User: What surface does this minibinder cover on its target, a SLOG family protein from an unclassified Cyanobium?

Target sequence: MASDPGCDVAPDGPSYAPHPVVVVACGGRELAWEPSAVRTALLEAVSCRWVLTLFHGGARGADQLVECQAQALGWPVRQRRAEWSRLGMAARPIRNQAMLEEAGGLAHRNGAELLLLAFPGGAGTASCIREAR

Starting binder: MSRELEKEYRRLITDAVESKSSDPEILKEALERLKDVFMDAHPGDEDIKDAIGDMTYDMLEELQ

The two are predicted to dock like this:
Amino acid sequence: MASDPGCDVAPDGPSYAPHPVVVVACGGRELAWEPSAVRTALLEAVSCRWVLTLFHGGARGADQLVECQAQALGWPVRQRRAEWSRLGMAARPIRNQAMLEEAGGLAHRNGAELLLLAFPGGAGTASCIREAR
Amino acid sequence: MSRELEKEYRRLITDAVESKSSDPEILKEALERLKDVFMDAHPGDEDIKDAIGDMTYDMLEELQ
């Protein structure tokens, strides 16, 4: 009846996007898509939801393209690089796990969905997706 | 310019793998040593060190 969605209105959020998202993006260091294609993939993936933060691994290729487009869209961006000097070859899986735990915690604390977006070309891309499950 | 350094490193690790017939543990140790030498040559360049680490990791995975 008086089924207002409204309870407490979320401050400043999108009008009809009740589910904010945290995005984790990954992909190959050789990705060379046009910037507009990356922007389109980002927008399609979030589907008008409010992006609280986008995480990526800081590599050349997909990560750099994603960072540039997310910044142009005004999204907060957090880079998480592997610590190769300290951890050697374990650095990549350790970074991936820590980044997913951080993004998941942020999503949980804010009632947001955790969204994984994998671009082509990265061996670590498949690992990133599986860890998020 | 870091792209040229990345290309040079990729060439070096590819040459190392192709020139060795060899015990995977010896090859793994050689690649990890090459990574360390190249990273130590560029101590303030986080971008190149990340690229070197990623490329070395990928090569080791391909050797599986």

Model: It covers a patch of loops and helices where several arginines lie alongside a tryptophan and a methionine. The binder has three helices, and acidic residues on the first and third pair with target Arg29, Arg60, Arg81 and Arg92. Side chains from the second and third rest against target Trp84 and Met89. All structures and binding changes here are computed, not measured, and reflect how a structure prediction model rates each variant's interface.

User: With the starting design as the baseline, what does D58A in helix 3 do?

Model: It is predicted to be severely damaging. Binder Asp58 forms a salt bridge with target Arg92, and alanine has neither the charge nor the reach to stand in for it. The variant cannot be placed on the target with confidence, so its contacts are unknown, but the result suggests that this charge pair helps anchor the helix.

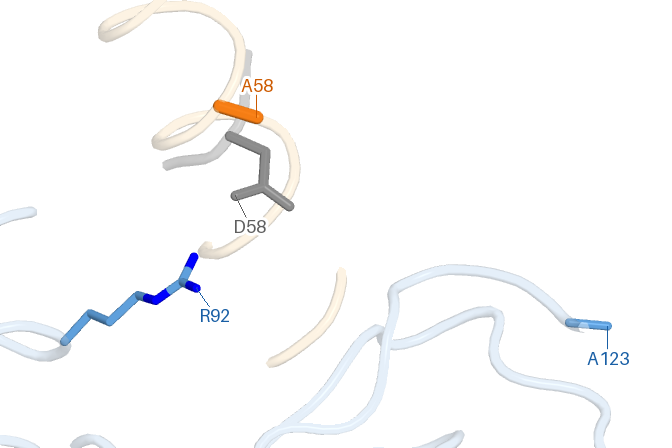
D58A beside target Arg92 and Ala123, with the old side chain in gray, the new one in orange and target residues in blue. Here and below, any dashes link polar atoms that lie close in one sampled model; only those that persist from model to model count as bonds in the text.

User: What about A51N, M55F and L60E together, all in helix 3?

Model: The prediction is that this set is highly damaging. In the baseline, binder Ala51 and Met55 just graze target Arg29, while binder Leu60 lies against target Met89. No reliable binding arrangement emerges for the variant. A glutamate beside the nonpolar methionine could be unfavorable, as could extra bulk near the arginine, but the effects of the replacements cannot be separated.

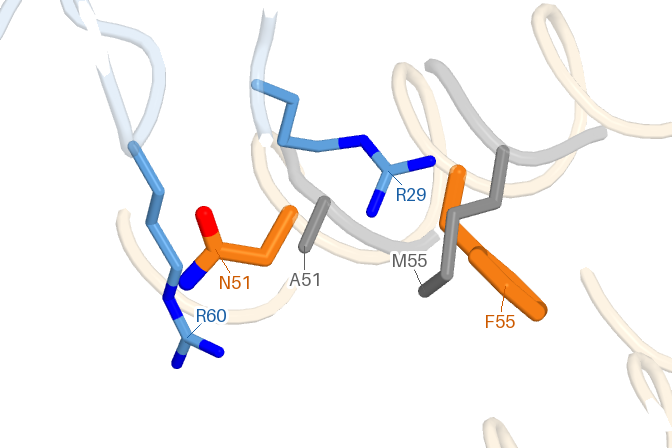
A51N and M55F, shown with target Arg29 and Arg60.

User: How does M39F in helix 2 fare?

Model: It is predicted to be tolerated, with no real change, so the baseline stays. Binder Met39 rests on target Trp84, and phenylalanine keeps that contact while also reaching target Ser85. Touching more of the target does not by itself improve the modelled interface.

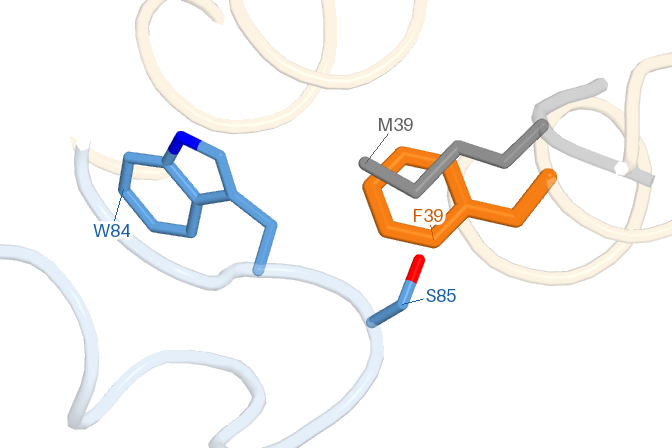
M39F next to target Trp84 and Ser85.

User: And K35F, a turn earlier in that helix?

Model: This replacement is predicted to be advantageous, and it enters the baseline. Binder Lys35 leans only on target Met89, whereas phenylalanine spreads across target Trp84, Gly88 and Met89. An aromatic ring probably suits this largely nonpolar surface better than a flexible, charged chain. Elsewhere, binder Glu46 settles against target Arg81, and binder Glu32 eases away from target Met89.

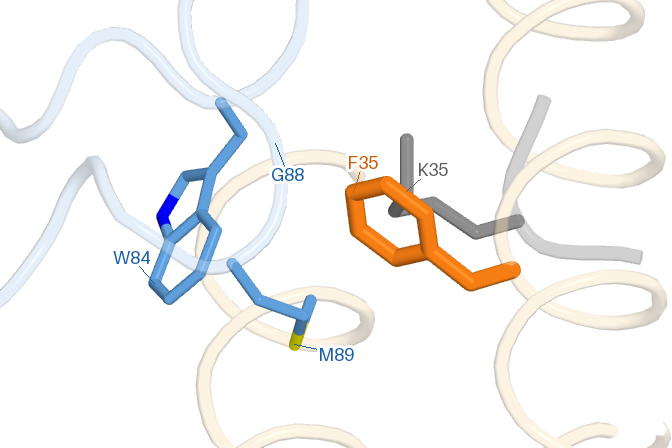
K35F with target Trp84, Gly88 and Met89.

User: With Phe35 in place, what happens with M39I?

Model: The variant is predicted to be advantageous and becomes the baseline. Binder position 39 trades methionine's contact with target Trp84 for isoleucine's with target Ser85, and binder Tyr57 also loses touch with that tryptophan. These contacts alone do not explain the gain. A compact, branched side chain may fit well beside Phe35, although phenylalanine at 39 is tested only alongside Lys35, which prevents a direct comparison.

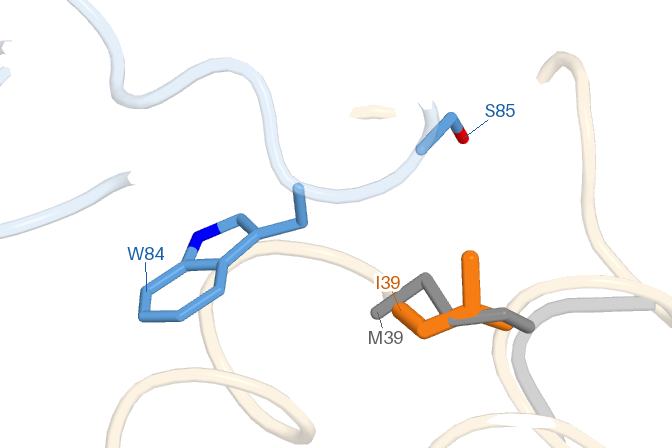
M39I near target Trp84 and Ser85.

User: What does P24A in helix 2 do?

Model: It is predicted to be damaging. Neither proline nor alanine makes a lasting contact with the target here, so the interface offers no explanation. Proline restricts the backbone and often sits well near the start of a helix, so it may help set the binder's shape.

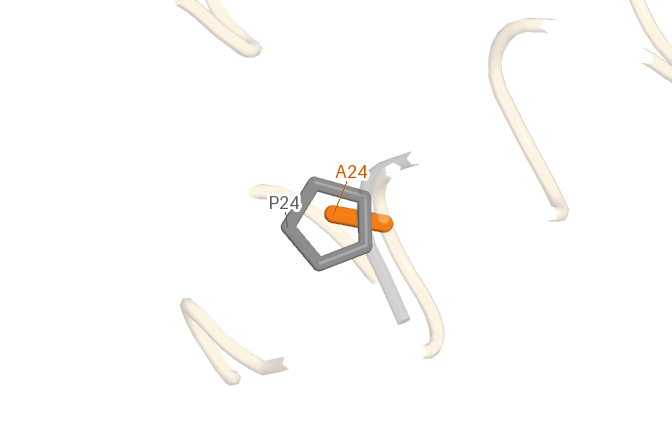
P24A, with no target residue close enough to be drawn.

User: Suppose E6D and R10W in helix 1 are combined with E32N in helix 2?

Model: Together they are predicted to be damaging. Binder Glu6 forms salt bridges with target Arg29 and Arg60, but the shorter aspartate holds only Arg60. Binder Arg10 pairs with target Glu30, while tryptophan there finds no stable partner. Binder position 32 brushes target Met89 either way.

Target Arg29 also switches from binder Asp54 to Asp58 and comes against binder Met55. The lost charge pairs on helix 1 are a plausible cause, though no single replacement can be blamed.

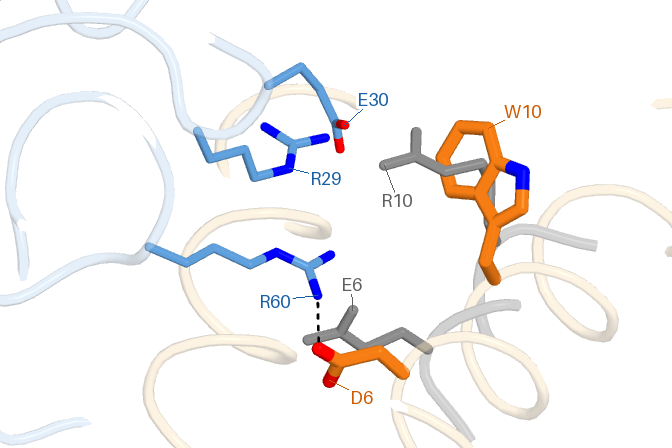
E6D and R10W with target Arg29, Glu30 and Arg60.

User: How does D58E compare with the baseline?

Model: Damaging is the prediction. Glutamate keeps the negative charge of binder Asp58, yet it loses the salt bridge to target Arg92 and gains no consistent contact in return. Binder Lys49 and Tyr57 now meet target Trp84, and Tyr57 hydrogen bonds to the backbone of target Met89, while binder Leu60 leaves that methionine. The extra methylene probably misplaces the carboxylate, which suggests that length matters here as well as charge.

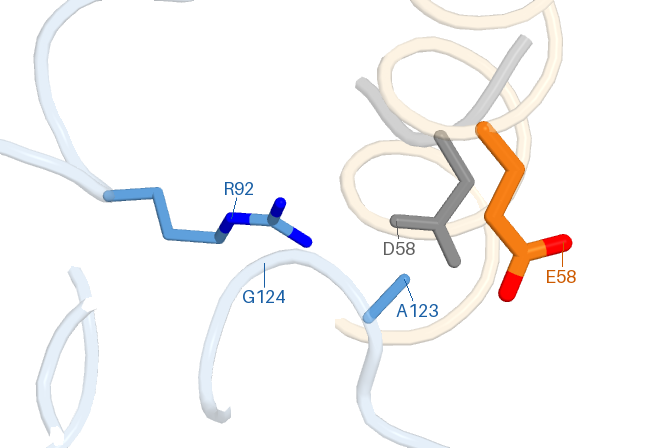
D58E beside target Arg92, Ala123 and Gly124.

User: What about I52V in helix 3?

Model: It is predicted to be tolerated, leaving the baseline as it is. Neither side chain engages the target steadily, and the binder seems able to spare a methyl group here. Binder Glu6 comes near the similarly charged target Glu30, without an evident overall cost.

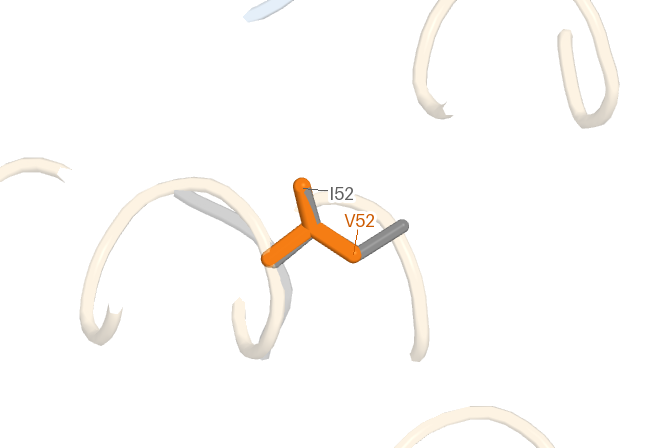
I52V, with no target residue near enough to show.

User: What comes of A16I in helix 1 with K49Q and E61L in helix 3?

Model: This combination is predicted to be advantageous, and all three replacements are carried forward. Binder Lys49 hydrogen bonds to target Ser85, and glutamine keeps that bond while also lying against target Trp84. Binder Glu61 has no regular partner, whereas leucine lightly touches target Arg92 and Ser127. Binder position 16 stays out of contact, and binder Glu46 gains a salt bridge with target Arg81.

A neutral amide may suit the spot where a polar serine adjoins an aromatic ring. Still, no variant isolates it, so the credit belongs to the set.

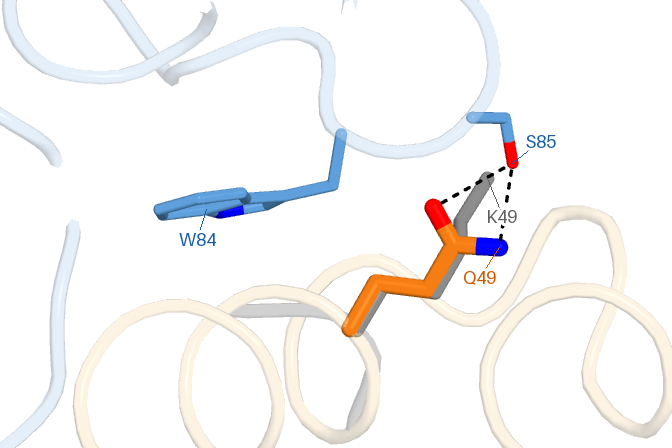
K49Q with target Trp84 and Ser85.

User: And T14D and E18R in helix 1, plus G44N in a loop?

Model: They are predicted to be tolerated, with no net effect, and are not kept. None of these positions holds on to the target before or after. Binder Arg3 comes to rest on target Arg60, and binder Tyr57 on target Trp84, but the modelled binding stays about level.

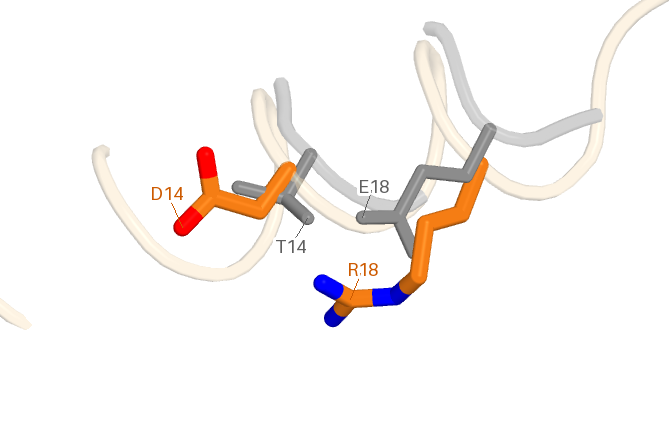
T14D and E18R, with no target residue within drawing distance.

User: What does E29R in the binder's second helix do?

Model: The charge reversal is predicted to be neutral, so the baseline keeps its glutamate. Neither residue has a persistent target contact, which probably explains why a positive charge is acceptable here despite the target's many arginines.

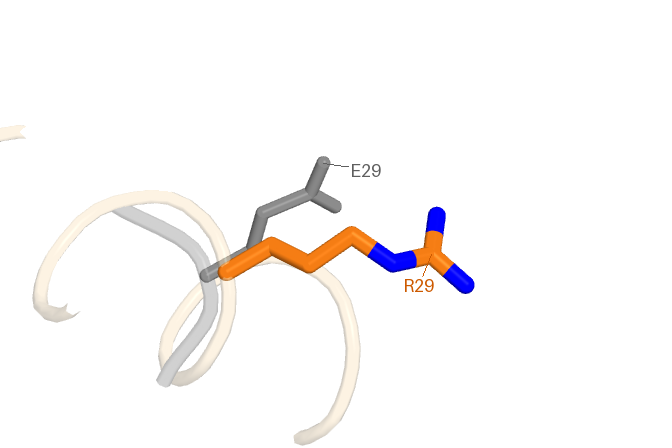
E29R on the binder, with no target residue close enough to appear.

User: How about S19K, in the loop after helix 1?

Model: It is predicted to be tolerated, without a gain that would carry it forward. Serine and lysine both lack a settled contact with the target, so the longer, charged chain presumably sits in solvent.

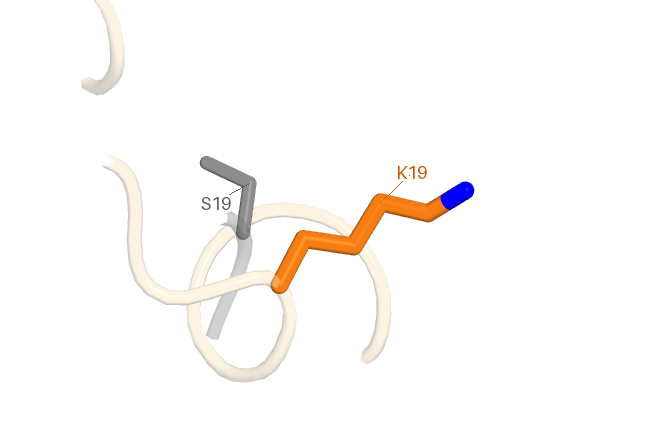
S19K, with no target residue near enough to be drawn.

User: What happens with K7A in helix 1, S21A in a loop and D40K in helix 2?

Model: Predicted binding is essentially unchanged, as is the baseline. The old and new residues all lack sustained contact with the target, consistent with these positions contributing little to the interface.

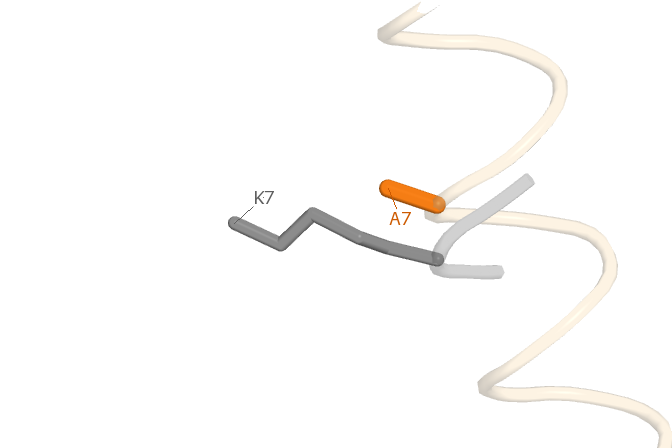
K7A, with no target residue in close range.

User: And A51L in helix 3?

Model: This variant is predicted to be tolerated, but it does not displace the baseline. Binder Ala51 skims target Arg29, and leucine reaches both that residue and target Arg60, still only faintly. Target Arg29 shifts its salt bridge from binder Asp54 to Asp58. The same swap appears in the damaging variant containing E6D, so it need not be harmful in itself.

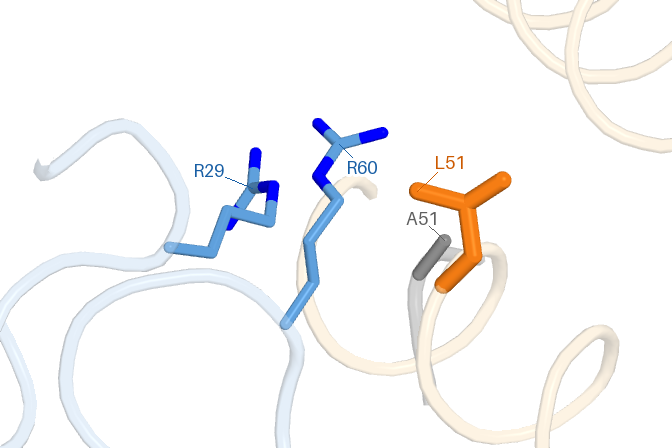
A51L near target Arg29 and Arg60.

User: What does D58R do?

Model: It is predicted to be severely damaging. The salt bridge from binder Asp58 to target Arg92 disappears, and the new arginine instead hydrogen bonds to the backbone of target Gly121. Binder Asp50 switches from target Arg81 to Arg29, while binder Asp54 loses its bridge to target Arg29 and presses against Arg92. Charge repulsion may contribute, but alanine, glutamate and arginine all fare worse than aspartate, pointing to the loss of a well-placed charge pair as the shared cause.

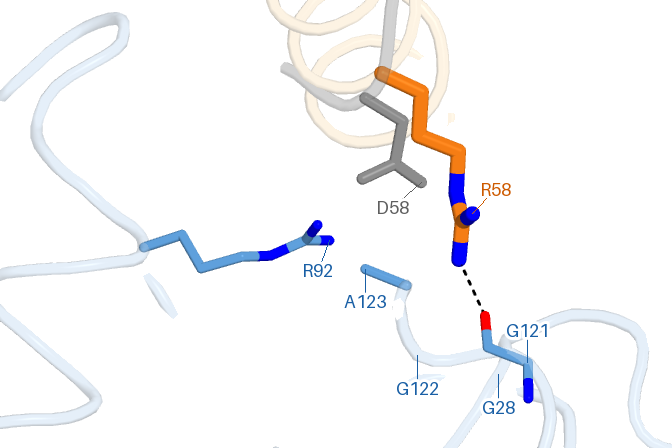
D58R with target Gly28, Arg92, Gly121, Gly122 and Ala123.

User: Which design comes out best overall?

Model: The design carrying A16I, K35F, M39I, K49Q and E61L does. Its predicted binding is far better than that of the start, and its interface is modelled with confidence.

Final binder: MSRELEKEYRRLITDIVESKSSDPEILKEALERLFDVFIDAHPGDEDIQDAIGDMTYDMLLELQ

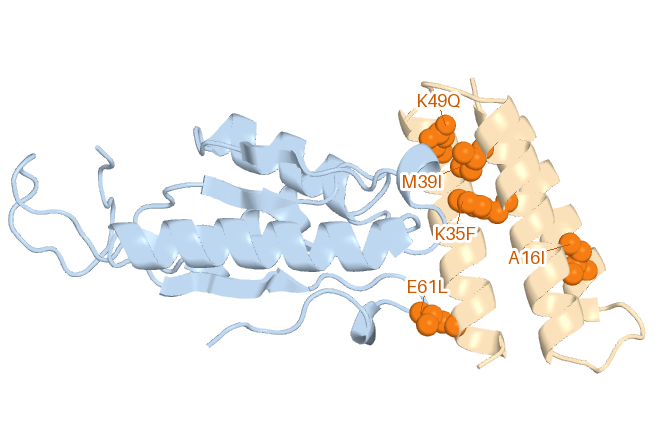
The whole final complex, with the target in pale blue, the binder in pale orange and side chains that differ from the start as orange spheres.

User: So what does this target want from a binder?

Model: The predictions favor acidic side chains facing its arginines. On helix 3, binder Glu46, Asp47 and Asp50 pair with target Arg81, binder Asp54 with target Arg29 and Arg92, and binder Asp58 with target Arg92. On helix 1, binder Glu6 spans target Arg29 and Arg60, while binder Arg10 complements target Glu30. Of these, only position 58 is tested alone, and aspartate beats every alternative tried.

Around target Trp84 and Met89, they favor uncharged, mostly nonpolar binder residues: an aromatic Phe35 and a branched Ile39, with Thr56, Tyr57 and Leu60 covering the methionine. Binder Gln49 joins target Trp84 and Ser85, though it is favored only as part of a set with Ile16 and Leu61.

They argue against replacing binder Asp58 or Pro24, and against the combinations that disturb helix 1's salt bridges or alter positions 51, 55 and 60 together. Most other replacements away from the interface leave predicted binding about where it is.